Target, type 2 DNA topoisomerase 6 subunit A from Methanomicrobia (possibly a single domain): MNEELGIPVAVFTDGDPWSYRIYASVAYGAIKSAHLSEFMATPAAKFLGLQPSDIVEYELSTDKLTEQDIGALRSELSDPRFESEYWKEQIQLQLDIGKKAEQQAFAGKGLDFVTEVYLPNRLKEMGMI

Starting binder, a 126-residue nanobody: QVQLVESGGGLVQAGGSLRLSCAASGRTIRYYSMGWFRQAQGKEREFVATIRAAGRTTYYTNSVKGRFTISRDDATNTVYLQMNSLKPEDTAIYYCAAAAGLAGDYISLSGPYRYWGQGTQVTVSS

A model of the two together, with the target as the first chain:
């Protein structure tokens, strides 16, 4: 963890609503022990991907959202952990496209895609390089 | 929630040019394929041009190829249709539309276009 070393933590998951909740658990930790608004301002981890926008940007292989997926995404629109303009935009985009993707969708882009294209671009977008 | 507003329509002589604009608000259009459609009085709305979100590939209906150019400026959240060598047959209401989703058949009215503008009239006199 980055708590004692000051090293930023980045989370890379599948592009589906259940994976975003895993990110939220890593980023916002034990909500019982801290005021929620404190954690909203400075999450413990950054979300690297897989973003709903990556599906469009890189034309990734996908599956259809299930009814459970749609319900989870709609619930996330009112979840305080996802109230940022970034998350509102990404969640609504995923609902609009009706699709989800797994990390292995990047395999169709070649072995070097994640390291040579995706990660450098995402790190620049997040201001980490 | 994407709101689309067309502008730039008007009256122009045959052989002339017009540039249509489609201003988007509410969300960025960067991740949407954008299209122009038109509807002449008494006719069905028809596909004119589209520009994809990824790769910026363009497609045109045959009657406008070489005369019309679709482009996008994601920084200003705007889509353009440059219309040159206009003909009376181009007279129509022109609509901007946004397609949510992946690559597919975006030349169909029943396809993935979920957001539509109100339209702008283009009239080409002989």
């Amino acid at each position: 963890m980055n708590e004692e070393l000051g090293i930023p933590v980045a989370v890379f998951t599948d592009g589906d609503p259940w994976s975003y909740r895993i990110y939220a658990s890593v980023a916002y930790g034990a909500i019982k022990s801290a005021h929620l608004s404190e954690f909203m301002a400075t999450p413990a981890a950054k979300f690297l991907g897989l973003q709903p926008s990556d599906i469009v940007e890189y034309e990734l292989s996908t599956d259809k959202l299930t009814e459970q997926d749609i319900g989870a995404l709609r619930s996330e629109l009112s979840d305080p952990r996802f109230e940022s303009e970034y998350w509102k935009e990404q969640i609504q985009l995923q609902l609009d496209i009706g699709k989800k993707a797994e990390q292995q969708a990047f395999a169709g882009k070649g072995l070097d895609f994640v390291t040579e294209v995706y990660l450098p671009n995402r790190l620049k977008e997040m201001g980490m390089i | 929630q994407v709101q689309l507003v067309e502008s730039g329509g008007g009256l122009v002589q045959a052989g002339g040019s017009l540039r249509l604009s489609c201003a988007a608000s509410g969300r960025t259009i960067r991740y949407y394929s954008m299209g122009w459609f038109r509807q002449a009085q008494g006719k069905e709305r028809e596909f004119v041009a589209t520009i994809r979100a990824a790769g910026r590939t363009t497609y045109y209906t045959n009657s406008v190829k070489g005369r019309f150019t679709i482009s996008r400026d994601d920084a200003t959240n705007t889509v353009y249709l440059q219309m040159n060598s206009l003909k009376p047959e181009d007279t129509a209401i022109y609509y901007c539309a946004a397609a949510a989703g992946l690559a597919g058949d975006y030349i169909s009215l029943s396809g993935p276009y979920r957001y539509w503008g109100q339209g702008t009239q283009v009239t080409v006199s002989s």

The site is a helical surface of the target where hydrophobic Val56, Leu93 and Ile97 lie among acidic Glu57, Glu85, Glu89 and Asp96, along with Ser53, Tyr86, Gln90 and Gln92. Numbering is sequential along each chain, not by an antibody scheme. All structures and binding effects are computed from modelled interfaces rather than measured.

## Round 1

The binder receives aspartate in place of Tyr32, a CDR1 residue that packs on target Leu93 and hydrogen-bonds to Asp96. Set against the starting design, the variant is far inferior in predicted binding. No reliable pose emerges, probably because the ring's packing is lost and a negative charge approaches Asp96.

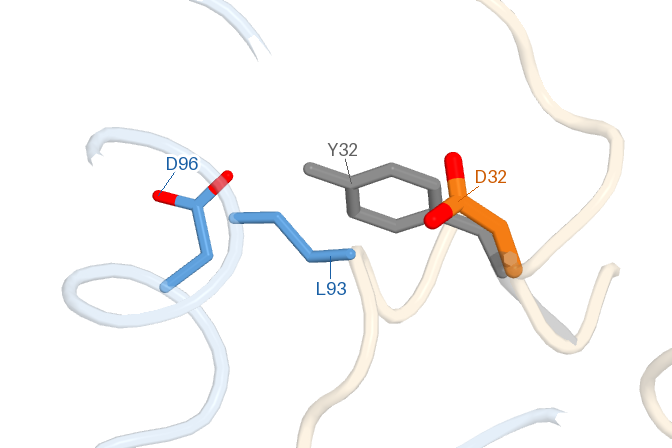
Aspartate in place of Tyr32 near target Leu93 and Asp96, overlaid on the earlier pose, with the old side chain gray, the new one orange and target residues blue. The close-ups each come from a single predicted structure, whose polar contacts are dashed; some don't hold up in repeat predictions, and the text doesn't count them.

## Round 2

This round puts serine in place of Tyr32, lysine in place of Arg52, threonine in place of Ala100 and isoleucine in place of Tyr115. Arg52 (CDR2) forms a salt bridge with target Glu59, while Ala100 and Tyr115 (CDR3) join Tyr32 at target Asp96. For this binder, the combination is predicted to hinder binding severely. Its placement becomes uncertain, plausibly because both tyrosine hydrogen bonds to Asp96 go at once.

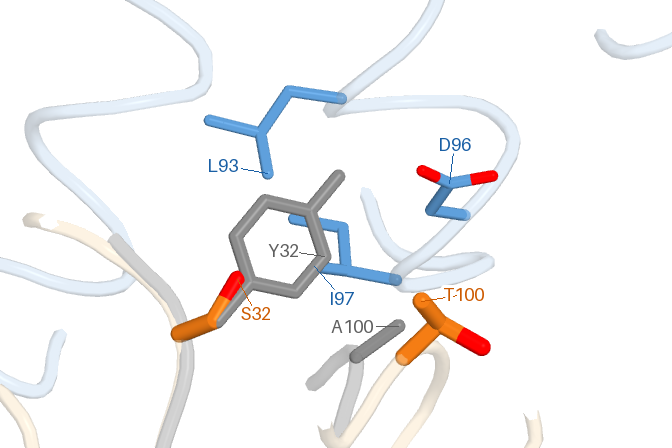
Threonine at 100 and serine at 32, overlaid on the earlier pose near target Leu93, Asp96 and Ile97.

## Round 3

The mutation is proline in place of Ala53, a CDR2 residue that grazes target Val56. The prediction classes this mutant as affinity-neutral. Proline packs on Val56, but the added contact apparently counts for little, and the starting design is retained.

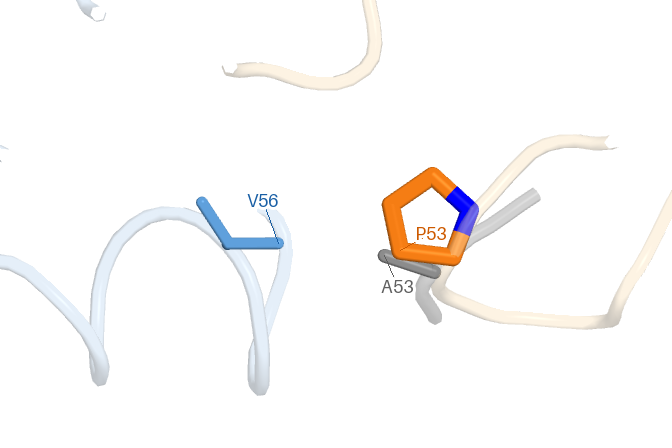
Proline in place of Ala53 beside target Val56.

## Round 4

The binder takes phenylalanine in place of Tyr31, which rests in CDR1 against target Ser53, Val56 and Leu93. This seems to leave predicted affinity intact. Phenylalanine keeps the same partners, suggesting that the ring matters more here than the hydroxyl. The mutation is not kept.

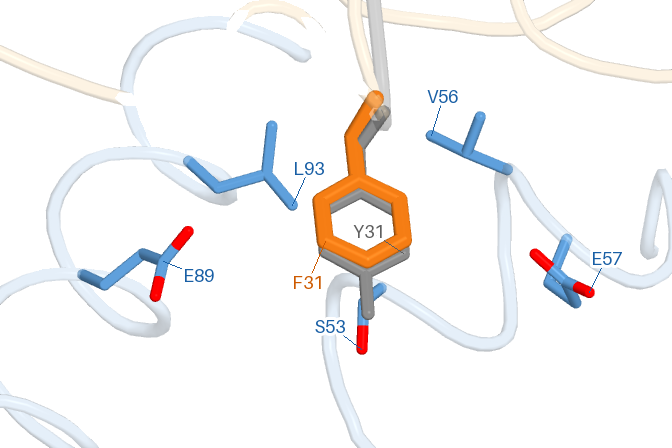
Phenylalanine in place of Tyr31 among target Ser53, Val56, Glu57, Glu89 and Leu93.

## Round 5

The variant has threonine in place of Ala54, arginine in place of Ala100, asparagine in place of Gly101 and lysine in place of Arg114. The alanines contact target Glu59 and Asp96, respectively; Gly101 brushes target Val56 and Ile97, and Arg114 brushes Leu95 and Asp96. Versus the starting design, it is predicted to bind far worse. No dependable pose is found, perhaps because larger side chains at 100 and 101 crowd the helix.

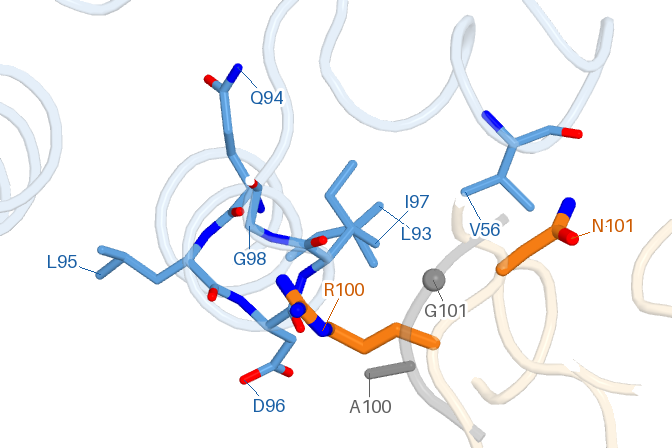
Arginine at 100 and asparagine at 101, overlaid on the earlier pose near target Val56, Leu93, Asp96 and Ile97.

## Round 6

This round combines proline in place of Ala53, isoleucine in place of Ala54, valine in place of Leu109 and glutamate in place of Gly111. The alanines lie by target Val56 and Glu59, respectively, while the two CDR3 residues make no lasting contact. Put simply, the set is predicted to make the binder stick more tightly, and all four mutations are carried forward.

Pro53 packs on target Val56, and Ile54 on Val56 and Glu57; Val109 and Glu111 stay out of contact. Since proline alone is neutral, hydrophobic packing by isoleucine is a plausible contributor, though this round does not isolate it.

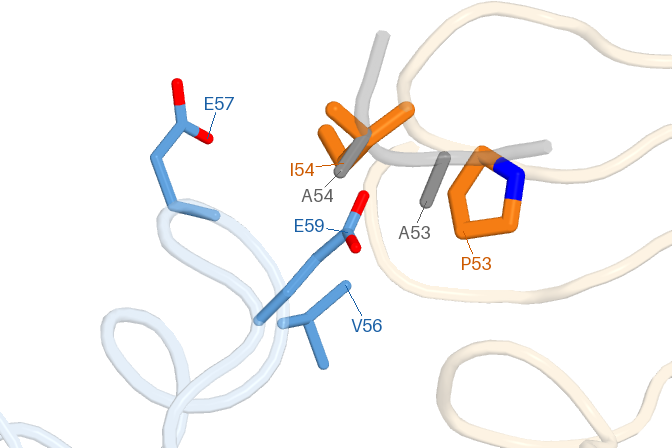
Isoleucine at 54 and proline at 53 with target Val56, Glu57 and Glu59.

## Round 7

The mutations are lysine in place of Arg27, tryptophan in place of Arg30 and serine in place of Arg114. In CDR1, Arg27 now packs on target Glu89 and Gln92 and pairs with Asp96, and Arg30 pairs with target Glu57. Arg114 is peripheral. Compared with the best design so far, predicted binding is far inferior. The pose is unresolved, possibly because two positive charges are removed opposite an acidic surface.

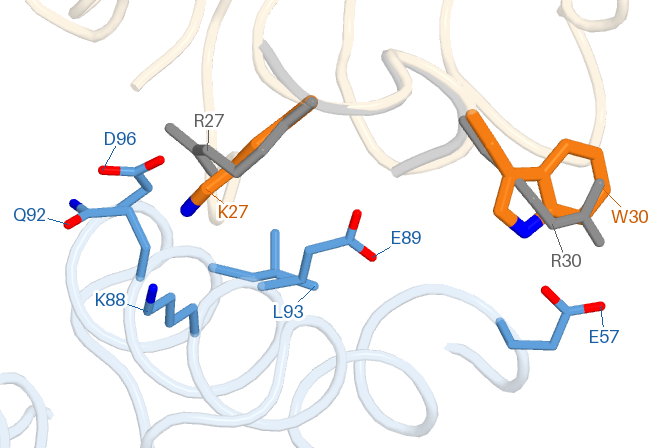
Lysine at 27 and tryptophan at 30, overlaid on the earlier pose near target Glu57, Glu89, Gln92 and Asp96.

## Round 8

The binder receives tyrosine in place of Arg114, which only skims target Leu95 and Asp96. In this background, the mutation is predicted to hinder binding. Tyrosine does pack on Asp96, so the contacts do not explain the decline; the lost positive charge may contribute.

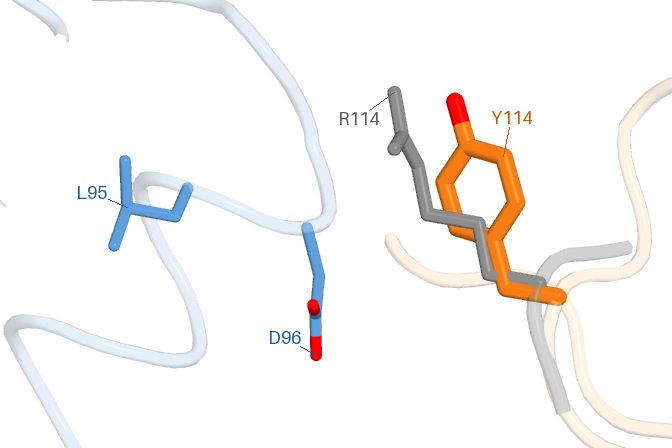
Tyrosine in place of Arg114 beside target Leu95 and Asp96.

## Round 9

This variant has histidine in place of Tyr31, alanine in place of Pro53, glycine in place of Ile54 and proline in place of Ala100. The first three old residues share target Val56, and Ala100 now meets target Asp96 and Ile97. The set is classed as affinity-reducing in the prediction.

His31 and Pro100 keep their predecessors' contacts, and binder Leu102 shifts from target Glu59 to Ile55 and Ile97. Ala53 scarcely reaches target Val56 and Gly54 loses contact, so thinner CDR2 packing is a likely cause.

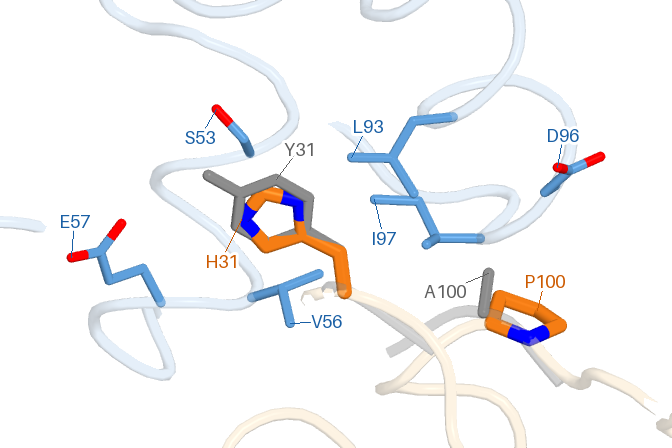
Histidine at 31 and proline at 100 with target Ser53, Val56, Leu93, Asp96 and Ile97.

## Round 10

The binder takes arginine in place of Tyr32, valine in place of Ile54, phenylalanine in place of Leu102 and proline in place of Tyr115. Both tyrosines hydrogen-bond to target Asp96, Ile54 covers target Val56 and Glu57, and Leu102 touches target Glu59. Together the mutations seem to diminish predicted affinity sharply. The model settles on no clear pose, again consistent with a need for the tyrosines.

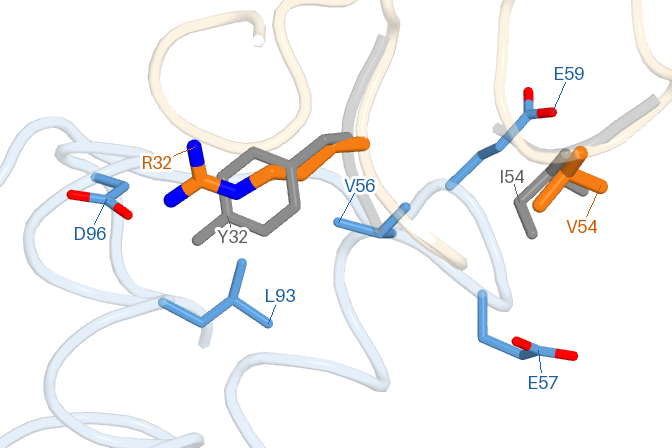
Valine at 54 and arginine at 32, overlaid on the earlier pose near target Val56, Glu57, Leu93 and Asp96.

## Round 11

The mutation is serine in place of Ile54, which lies against target Val56 and Glu57. Versus the best design so far, the variant is predicted to bind worse. Serine makes no steady contact. This single change suggests that position 54 benefits from a hydrophobic side chain long enough to reach Val56.

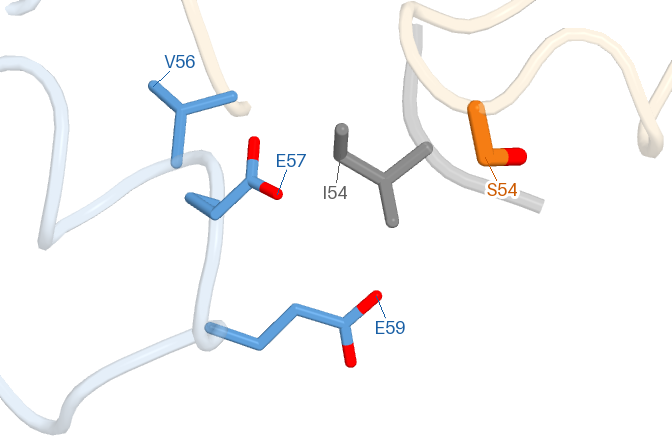
Serine in place of Ile54 near target Val56, Glu57 and Glu59.

## Round 12

The binder receives tyrosine in place of Arg27, which contacts target Glu89 and Gln92 and forms a salt bridge with Asp96. Put simply, the binder is expected to stick far less tightly. No trustworthy pose remains, probably because a neutral ring cannot match arginine's flexible reach and charge among these carboxylates.

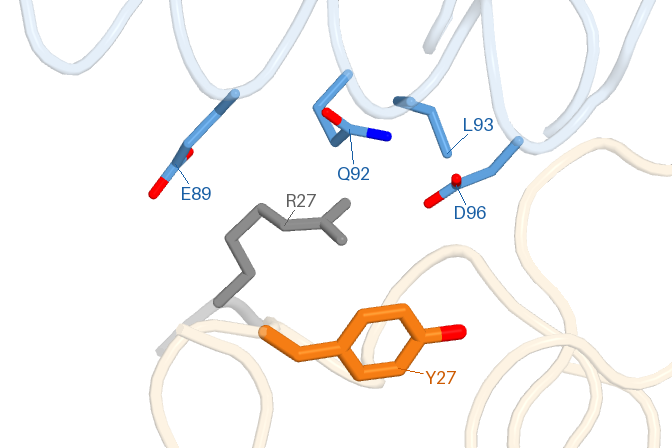
Tyrosine in place of Arg27, overlaid on the earlier pose near target Glu89, Gln92, Leu93 and Asp96.

## Round 13

This round puts serine in place of Arg30, serine in place of Pro53, leucine in place of Ile54 and leucine in place of Tyr115. Arg30 pairs with target Glu57, the CDR2 residues cover target Val56, and Tyr115 hydrogen-bonds to target Asp96. Set against the best design so far, the variant shows inferior predicted binding.

Leu54 preserves isoleucine's contacts, but Ser53 only grazes target Val56, and Ser30 and Leu115 disengage. A new hydrogen bond from binder Thr28 to target Glu89 apparently cannot offset these losses.

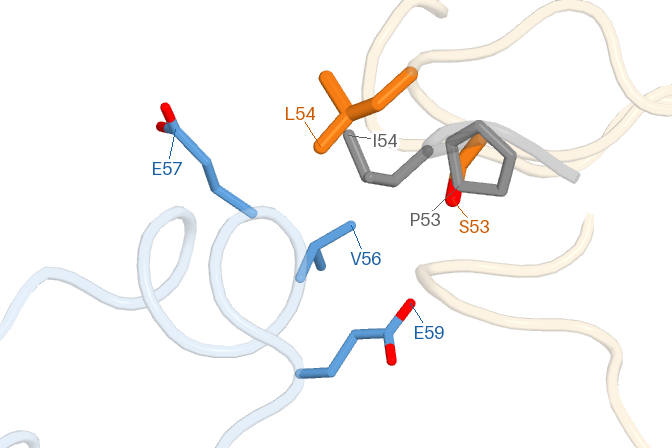
Leucine at 54 and serine at 53 with target Val56, Glu57 and Glu59.

## Round 14

The mutations are glycine in place of Arg27, arginine in place of Tyr32 and leucine in place of Gly101. Arg27 and Tyr32 both engage target Asp96, while Gly101 brushes target Val56. For this binder, the trio is predicted to hinder binding greatly. No firm pose results, as might be expected when two residues that each proved sensitive alone are replaced.

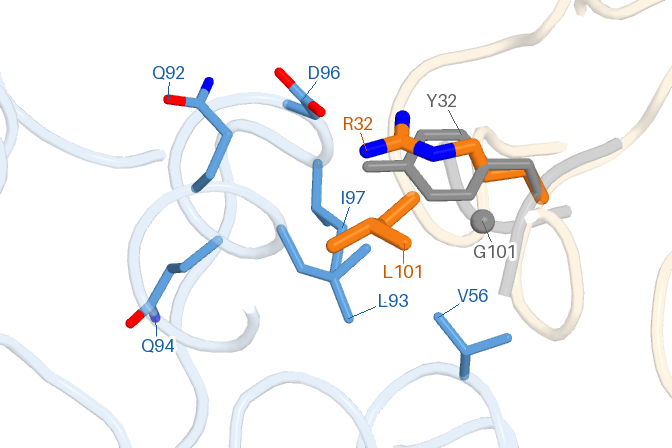
Arginine at 32 and leucine at 101, overlaid on the earlier pose near target Val56, Leu93, Asp96 and Ile97.

## Round 15

The variant has phenylalanine in place of Ile29, lysine in place of Pro112 and tyrosine in place of Arg114. Ile29 (CDR1) and Pro112 (CDR3) make no lasting contact, and Arg114 skims target Leu95 and Asp96. The prediction classes the set as affinity-enhancing, and all three mutations are kept.

Tyr114 packs on target Asp96, while Phe29 and Lys112 remain out of contact. Binder Arg27 trades target Gln92 and Asp96 for a backbone hydrogen bond to Glu89. Binder Thr28 gains packing on target Glu89 and Tyr31 on Glu57, while Leu102 leaves Glu59. Because Tyr114 alone is unfavorable, the gain appears to need one or both companions, which may reshape the loops or restore positive charge.

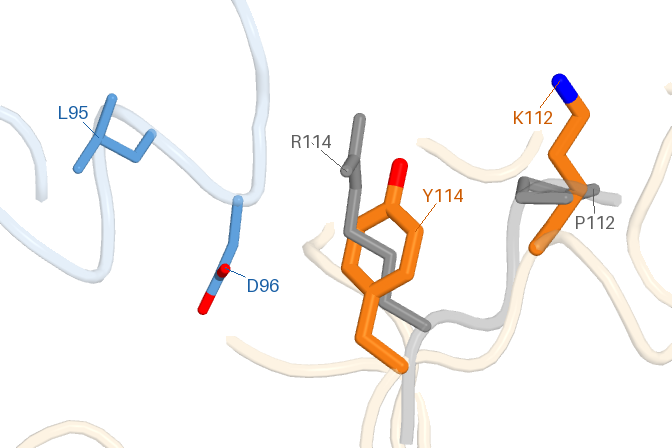
Tyrosine at 114 and lysine at 112, shown with target Leu95 and Asp96.

## Round 16

The binder takes aspartate in place of Thr28, isoleucine in place of Arg30, glutamate in place of Ala100 and asparagine in place of Gly101. Thr28 packs on target Glu89 and Leu93, and Arg30 pairs with target Glu57. Ala100 meets target Asp96 and Ile97, with Gly101 just reaching Ile97. The combination seems to diminish predicted affinity drastically. The binder cannot be placed reliably, plausibly because new carboxylates face Glu89 and Asp96 while a salt bridge is removed.

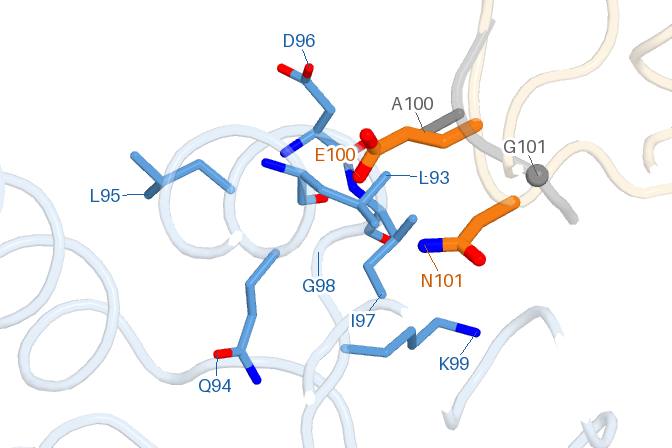
Glutamate at 100 and asparagine at 101, overlaid on the earlier pose near target Leu93, Asp96 and Ile97.

## Round 17

The mutation is glycine in place of Arg56, a CDR2 residue with no steady target contact. Versus the best design so far, the variant is predicted to bind better, and it is kept. Glycine makes no contact either, although binder Tyr114 gains a hydrogen bond to the backbone of target Asp96. The contacts offer no direct explanation; altered loop flexibility is one possibility.

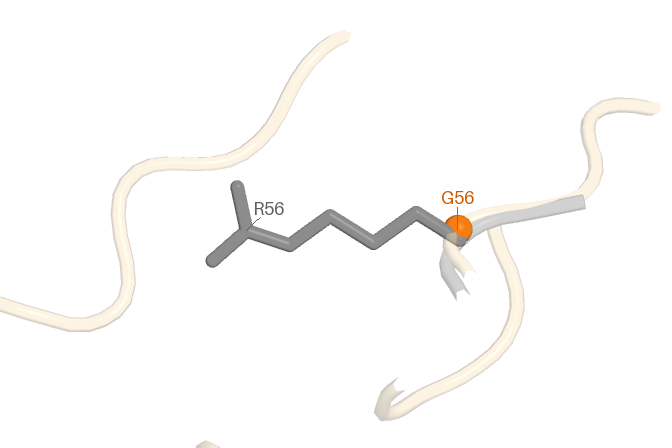
Glycine in place of Arg56, with no target residue near enough to be drawn.

## What the target favors

The best design overall carries the mutations of rounds 6, 15 and 17, and is predicted to bind far better than the start, with a confidently modelled interface.

Final sequence: QVQLVESGGGLVQAGGSLRLSCAASGRTFRYYSMGWFRQAQGKEREFVATIRPIGGTTYYTNSVKGRFTISRDDATNTVYLQMNSLKPEDTAIYYCAAAAGLAGDYISVSEKYYYWGQGTQVTVSS

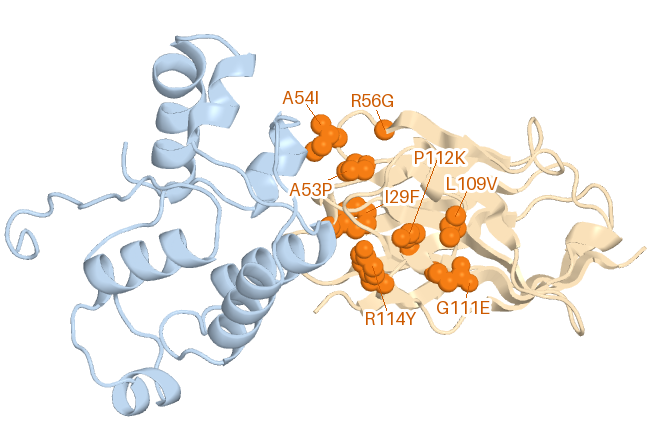
The final complex, with the target pale blue, the binder pale orange and side chains that differ from the start as orange spheres.

The predictions favor arginines at binder positions 27 and 30, which in the final model form salt bridges with target Glu89 and Glu57. They favor tyrosines at 32 and 115, which hydrogen-bond to target Asp96; Tyr114 joins them, but is favored only alongside other loop changes. The target's Val56 and Leu93 suit an aromatic ring at binder position 31, supported by Thr28 on Leu93 and by Pro53 and a large aliphatic residue at 54 on Val56. Small residues at binder positions 100 and 101 appear safest, although alternatives appear only in combinations.

The predictions argue against acidic side chains facing target Glu89 or Asp96, against shrinking binder Ile54 to serine or glycine, and against giving up Arg27 or Tyr32.